Client: The target is a bacterial DUF3363 domain-containing protein, possibly just one domain of it: MALRPCNRELAQAAKDIAADTGLAHRPVADGQRVAGIYRRSVMLASGRYTMLDDGMGFSLVPWKPVIEQRLGQQLAATVRGGGVSWEIGRQRGPAVG

The starting binder is this nanobody: EVQLVESGGGLVQPGGSLRLSCAASGFTNPVLHVAWFRQAPGKEREFVAESTLSGREYYGASVVGRFTMSRDDSKNTVYLQMNSLRAEDTAVYYCAAMEELSPDDYVQYWGQGTLVTVSS

Predicted starting complex, target first:
């Protein structure tokens, strides 16, 4: 049962996006923090990925429901062990009330 | 239990049209995305189209302008209208759907597929 989206499926998606957008693909290393504008998601057979565009290129980062409503926003995440930790809810409002 | 059932596949001539259906049932949480994939013999599964909960639609480069997604929420059914079909569109077409379990977790479901053959 080798249906996981290992390097091959993800690499093909990155090639397609690079060809379509003209942006350079910036692979994500384990433990790396990446940031950029959430431009779209990409649904692969094994799961969904997020295209983050930092103006110099783009990265594909695992997607989670918590970012569904944040299309077009500047986001950041750390990729580790095949998973992802999204930096969400970092806004600080007034502590009144 | 969650089920996705594709239908509408068949044999069609080049230049023809076909509409695929994906009937969904059994979801108890929000469905965030529904997508179509296809797999031709000897090839890797290829993204075809998706529709998000917010109403955004995305299409693969090989089908943009020819294929269109639509929904009928009263029937819990998503459609893929395929026009101007070509031999290279021959494939098994799969419906996939993503159910949100929590902000950090989801489940992706797949249908069993429906065969589309475009042949002159």
């Amino acid at each position: 049962m080798a249906l996981r989206p290992c390097n091959r499926e993800l690499a093909q998606a990155a090639k397609d996006i690079a060809a379509d957008t003209g942006l350079a693909h910036r692979p994500v290393a384990d433990g790396q923090r990446v940031a950029g504008i959430y431009r779209r998601s990409v649904m692969l057979a094994s799961g969904r990925y997020t295209m983050l565009d930092d103006g110099m290129g783009f990265s594909l980062v695992p997607w989670k429901p918590v970012i569904e409503q944040r299309l077009g926003q500047q986001l950041a995440a750390t990729v580790r062990g095949g998973g992802v930790s999204w930096e969400i809810g970092r806004q600080r409002g007034p502590a009144v009330g | 239990e969650v089920q996705l059932v594709e239908s509408g596949g068949g044999l069609v001539q080049p230049g023809g049209s076909l509409r695929l259906s994906c009937a969904a049932s059994g979801f108890t949480n929000p469905v965030l995305h529904v997508a179509w994939f296809r797999q031709a013999p000897g090839k890797e599964r290829e993204f075809v189209a998706e529709s998000t909960l917010s109403g955004r639609e995305y299409y693969g480069a090989s089908v943009v302008g020819r294929f269109t997604m639509s929904r009928d929420d009263s029937k819990n059914t998503v459609y893929l209208q395929m026009n101007s079909l070509r031999a290279e569109d021959t494939a098994v077409y799969y419906c996939a759907a993503m159910e949100e379990l929590s902000p950090d977790d989801y489940v992706q479901y797949w249908g069993q597929g429906t065969l589309v053959t475009v042949s002159s």

How does it sit?

Consultant: Numbering runs sequentially along each chain, with no antibody scheme. The binder's CDR loops and framework cover the target's Met43 to Arg48 stretch and its Trp63, Pro65 and Val66. Binder Glu50 and Glu44 form salt bridges with target Arg48 and Arg8, respectively. All structures and effects on binding here are computational predictions, not measurements.

Client: What does Q108M do?

Consultant: Gln108, in the binder's CDR3, lies against target Met43 and hydrogen-bonds to the backbone of Ala45. The swap is predicted to strengthen binding, so it enters the working design. Met108 keeps the Met43 contact without the hydrogen bond, and the pose shifts, bringing binder Met98 against Met43 too. A nonpolar side chain probably suits this greasy patch.

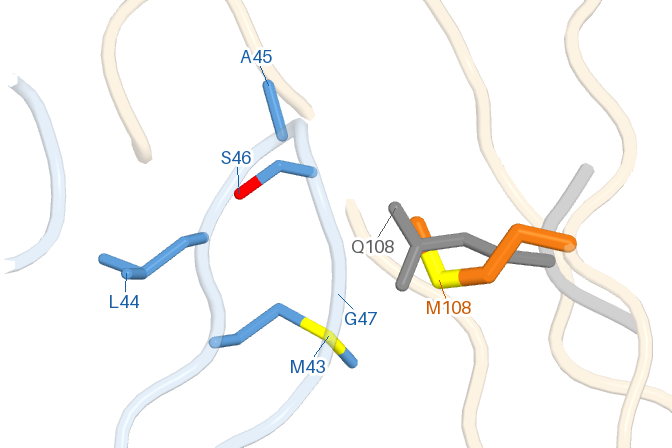
Q108M near target Met43 and Ala45, with the old side chain gray, the new one orange and target residues blue. Here and below, any dashes link polar atoms that lie close in one sampled model; the text counts only contacts that most of the models share.

Client: And Y106G?

Consultant: Tyr106, in CDR3, rests on target Trp63 and Pro65 and hydrogen-bonds to the backbone of Arg48. Predicted binding is weaker, so tyrosine stays. Glycine only grazes Pro65, and a new contact between binder Met108 and target Gly47 apparently cannot make up for the missing ring.

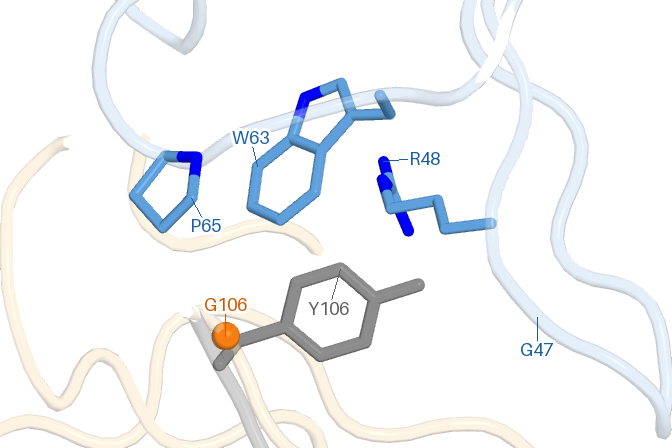
Y106G with target Arg48, Trp63 and Pro65.

Client: How about H33F?

Consultant: In the working design, CDR1's His33 touches target Met43 and Arg48 and hydrogen-bonds to Glu68. The calculation strongly disfavors the swap and yields no reliable arrangement of the complex. A larger, wholly nonpolar ring may fit poorly beside those charged residues.

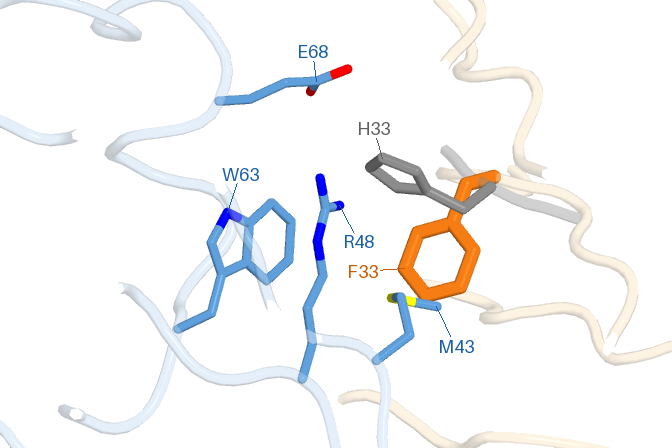
H33F among target Met43, Arg48, Trp63 and Glu68.

Client: What about H33Y/E100D?

Consultant: This changes the same histidine along with CDR3's Glu100, which leans on target Pro65. The design is predicted to bind worse and is set aside. Tyr33 contacts Met43, Arg48, Trp63 and Glu68, hydrogen-bonding to both charged residues, while Asp100 still meets Pro65. These contacts don't explain the decline, and neither swap can be singled out.

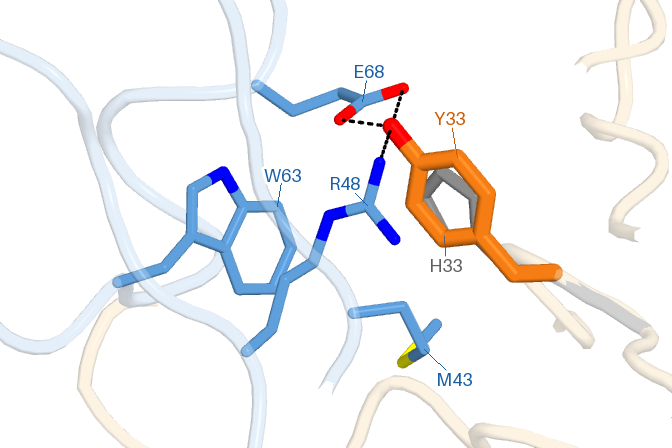
H33Y among target Met43, Arg48, Trp63 and Glu68.

Client: What happens with Y106T?

Consultant: It replaces the tyrosine spanning target Trp63, Pro65 and the Arg48 backbone. This is predicted to weaken binding sharply, and the binder's placement becomes uncertain. Threonine has a hydroxyl too, but is probably too short to make the same bond or cover the same surface.

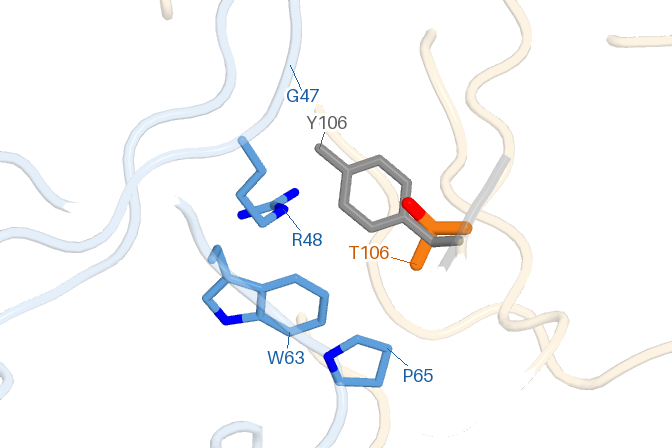
Y106T beside target Arg48, Trp63 and Pro65.

Client: And E50T?

Consultant: Glu50, in CDR2, forms the salt bridge to target Arg48. The swap is predicted to be very harmful, with no dependable pose emerging. A short, neutral side chain presumably leaves the arginine without its partner.

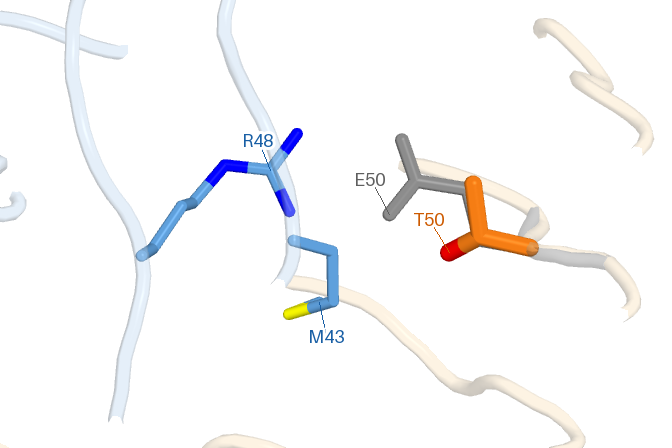
E50T overlaid on the working design's pose, near target Met43 and Arg48.

Client: How does Y106L fare?

Consultant: Here leucine replaces the ring that lies on target Trp63 and Pro65 and bonds to the Arg48 backbone. Predicted binding is much weaker, and the complex cannot be modelled with confidence. Hydrophobicity alone seems insufficient, since leucine offers neither a flat face nor a hydroxyl.

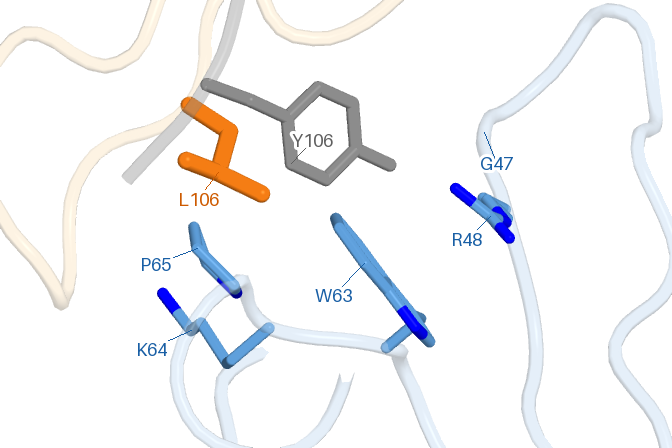
Y106L beside target Arg48, Trp63 and Pro65.

Client: What about E50D/D104S?

Consultant: Glu50 pairs with target Arg48, while CDR3's Asp104 only brushes Lys64 and Pro65. The calculation disfavors the pair, so the working design stands. The pose shifts, and neither new residue keeps a steady contact with the target. Aspartate may be too short for the salt bridge despite its charge, though the serine could also contribute.

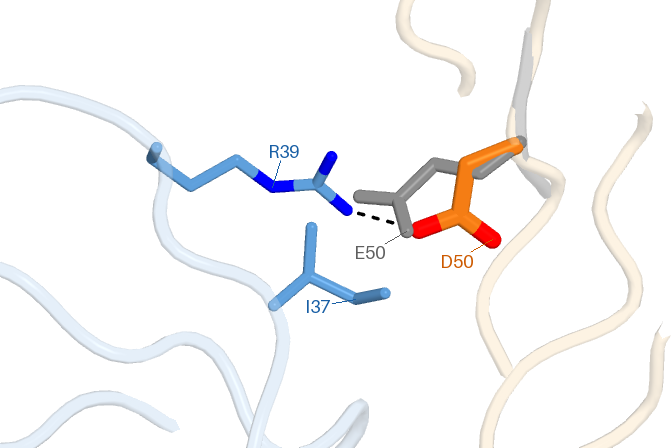
E50D near target Ile37 and Arg39, with the old binder overlaid on the new pose.

Client: And H33F/Y106E?

Consultant: His33 meets target Met43, Arg48 and Glu68, and Tyr106 meets Arg48, Trp63 and Pro65. This design is predicted to bind far worse, with no trustworthy pose. H33F is already strongly disfavored alone, so the glutamate's share is unclear, although a charge seems ill suited to the Trp63 and Pro65 surface.

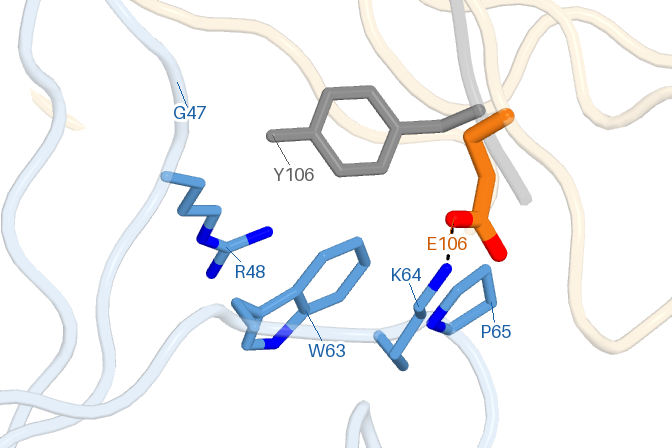
Y106E beside target Arg48, Trp63 and Pro65.

Client: What does A35D/S102N do?

Consultant: Ala35, in CDR1, sits against target Met43, and CDR3's Ser102 skims Pro65. Together the swaps are predicted to weaken binding greatly, leaving the binding mode unresolved. Burying a charge against methionine is a plausible cause, but the two changes aren't separated.

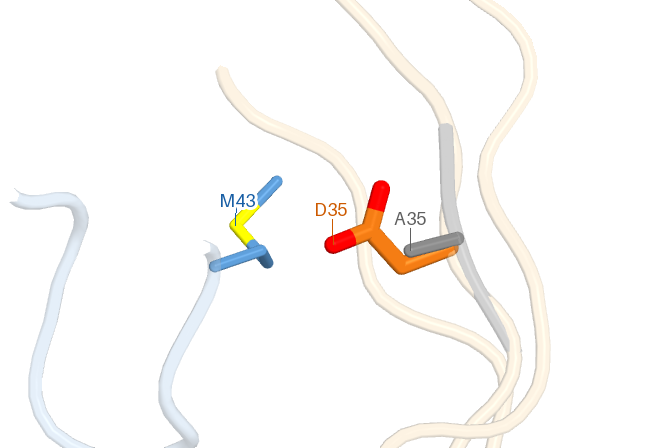
A35D overlaid on the working design's pose, next to target Met43.

Client: How about M98L?

Consultant: Met98, in CDR3, touches target Met43, Arg48 and Trp63. The calculation favors leucine, which joins Met108 in the working design. It touches the same residues, so the contacts give no clear explanation. Its branched, less flexible side chain may simply fit more snugly.

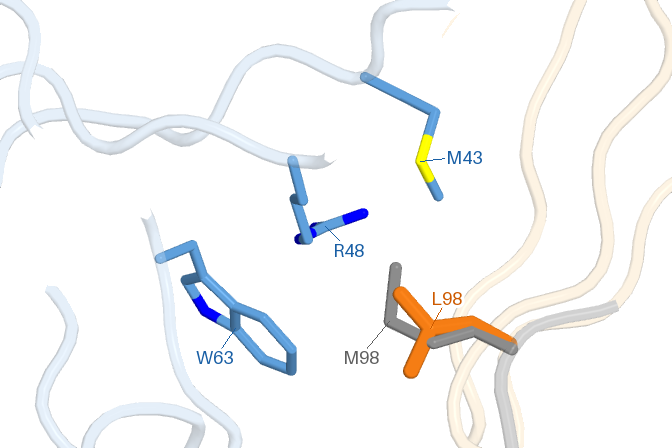
M98L among target Met43, Arg48 and Trp63.

Client: And R56K?

Consultant: Arg56, in CDR2, lies against target Leu71. Predicted binding is essentially unchanged, and arginine is retained. Lysine makes the same contact, probably because either long side chain can lay its hydrocarbon portion along the leucine.

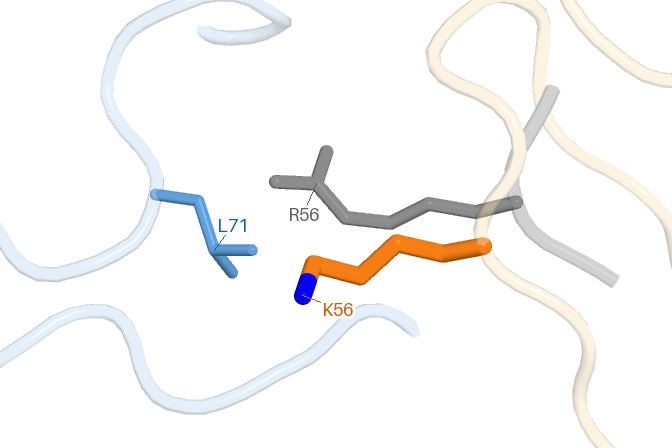
R56K next to target Leu71.

Client: What happens with H33G/S102T?

Consultant: His33 now touches target Met43, Arg48 and Trp63, with hydrogen bonds to Arg48 and Glu68, while Ser102 just grazes Pro65. The design is predicted to bind better, and both swaps are carried forward. Gly33 has only a faint contact with Arg48, and Thr102 with Pro65.

Elsewhere on the binder, Leu98 loses Trp63, but Leu32 gains a backbone hydrogen bond to Arg48, Leu53 meets Glu68, and Ser54 gains a backbone hydrogen bond to Glu68. Removing the ring may let CDR1 and CDR2 settle closer, which would also fit the results with larger rings at 33. Still, neither swap appears alone, so the credit belongs to the pair.

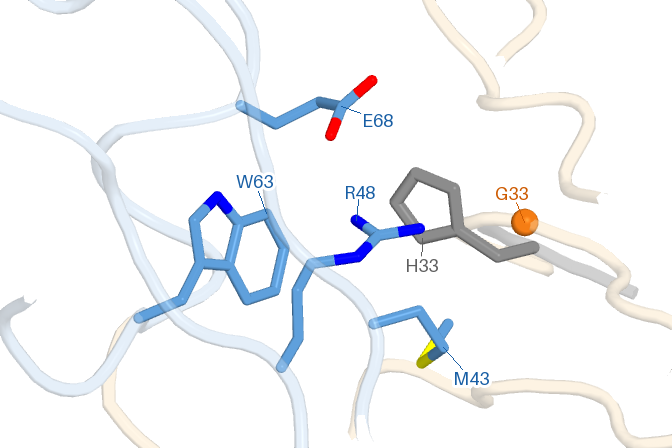
H33G among target Met43, Arg48, Trp63 and Glu68.

Client: What about A35R/D104L?

Consultant: Ala35 adjoins target Met43, and Asp104 now forms a salt bridge with Lys64. Predicted binding is far weaker, and no pose is convincing, so both are dropped. Arginine may crowd Met43 and repel nearby Arg48, while leucine cannot keep the salt bridge. Either could be responsible.

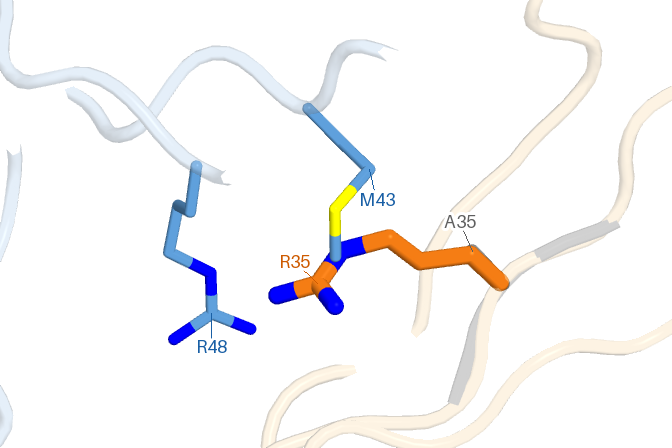
A35R overlaid on the working design's pose, near target Met43 and Arg48.

Client: And L98Y?

Consultant: Leu98 nestles against target Met43 and Arg48. The swap is predicted to be harmful, so leucine stays. Tyrosine keeps those contacts, reaches Trp63 and hydrogen-bonds to Arg48. However, the binder loses Leu32's backbone bond to Arg48, Ala35's contact with Met43 and Leu53's with Glu68. The bulky ring probably props its neighbors away from the target.

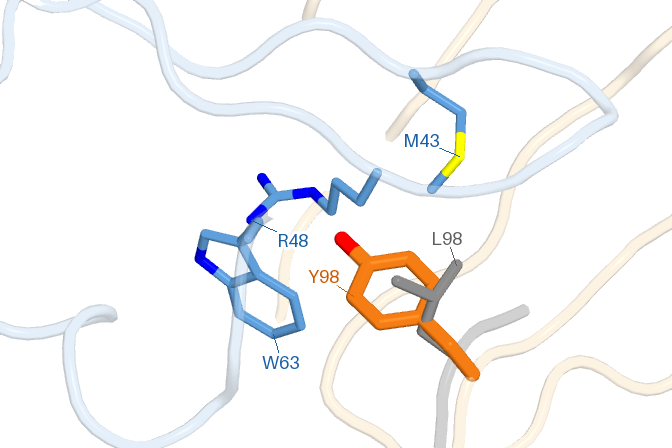
L98Y among target Met43, Arg48 and Trp63.

Client: How does Y106G fare in the current working design?

Consultant: Tyr106 still covers target Trp63 and Pro65 and bonds to the Arg48 backbone. This time glycine is predicted to bind far worse, and it is again left out. It scarcely reaches Pro65. Binder Leu98 regains Trp63, but Ala35 loses Met43 and Leu53 loses Glu68, suggesting that the tyrosine helps hold the wider interface in place.

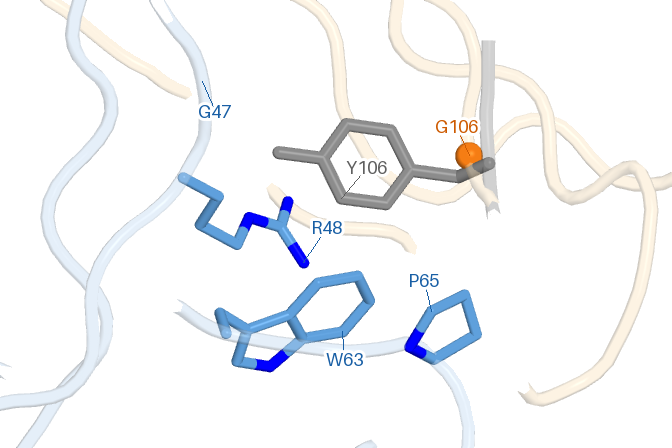
Y106G with target Arg48, Trp63 and Pro65.

Client: And L32F?

Consultant: Leu32, in CDR1, rests on target Trp63 and Pro65, besides making its backbone bond to Arg48. Phenylalanine is predicted to weaken binding and isn't adopted. It keeps these contacts and adds Glu68, but binder Leu53 and Ser54 both lose their hold on that glutamate. The larger ring may displace CDR2.

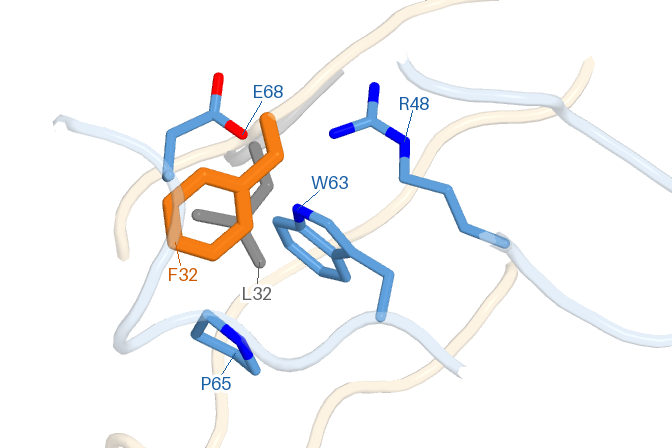
L32F beside target Arg48, Trp63, Pro65 and Glu68.

Client: Which design is best overall?

Consultant: The one carrying H33G/M98L/S102T/Q108M. It is predicted to bind far better than the start, with a confidently modelled interface: EVQLVESGGGLVQPGGSLRLSCAASGFTNPVLGVAWFRQAPGKEREFVAESTLSGREYYGASVVGRFTMSRDDSKNTVYLQMNSLRAEDTAVYYCAALEELTPDDYVMYWGQGTLVTVSS

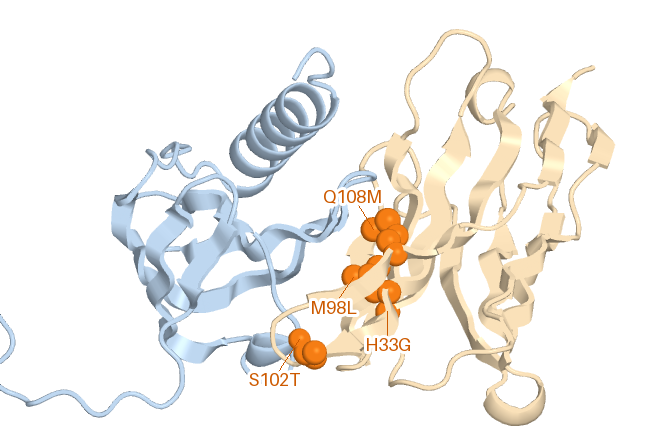
The final complex, with the target pale blue, the binder pale orange and side chains that differ from the start as orange spheres.

Client: So what does this target want from a binder?

Consultant: The predictions favor nonpolar cover from target Met43 to Gly47, supplied by the binder's Ala35, Phe37, Phe47, Leu98, Met108 and Trp110. They favor a long acidic side chain at binder position 50 for target Arg48, and tyrosine at 106 to cover Trp63 and Pro65 while bonding to the Arg48 backbone. Leucine suits 32 and 98. Glycine at 33, together with Thr102, is favored, apparently letting Leu53 and Ser54 reach target Glu68.

The modelled interface also has binder Glu44 and Asp104 pairing with target Arg8 and Lys64, and binder Pro103 bonding backbone to backbone with Val66, though none is probed alone. Position 56 takes arginine or lysine.

The calculations argue against replacing Tyr106, shortening Glu50, or putting larger rings at 32, 33 or 98. Charge at 35 also looks risky, although it appears only in paired swaps. Extra contacts at one position are not favored when they cost the neighbors theirs.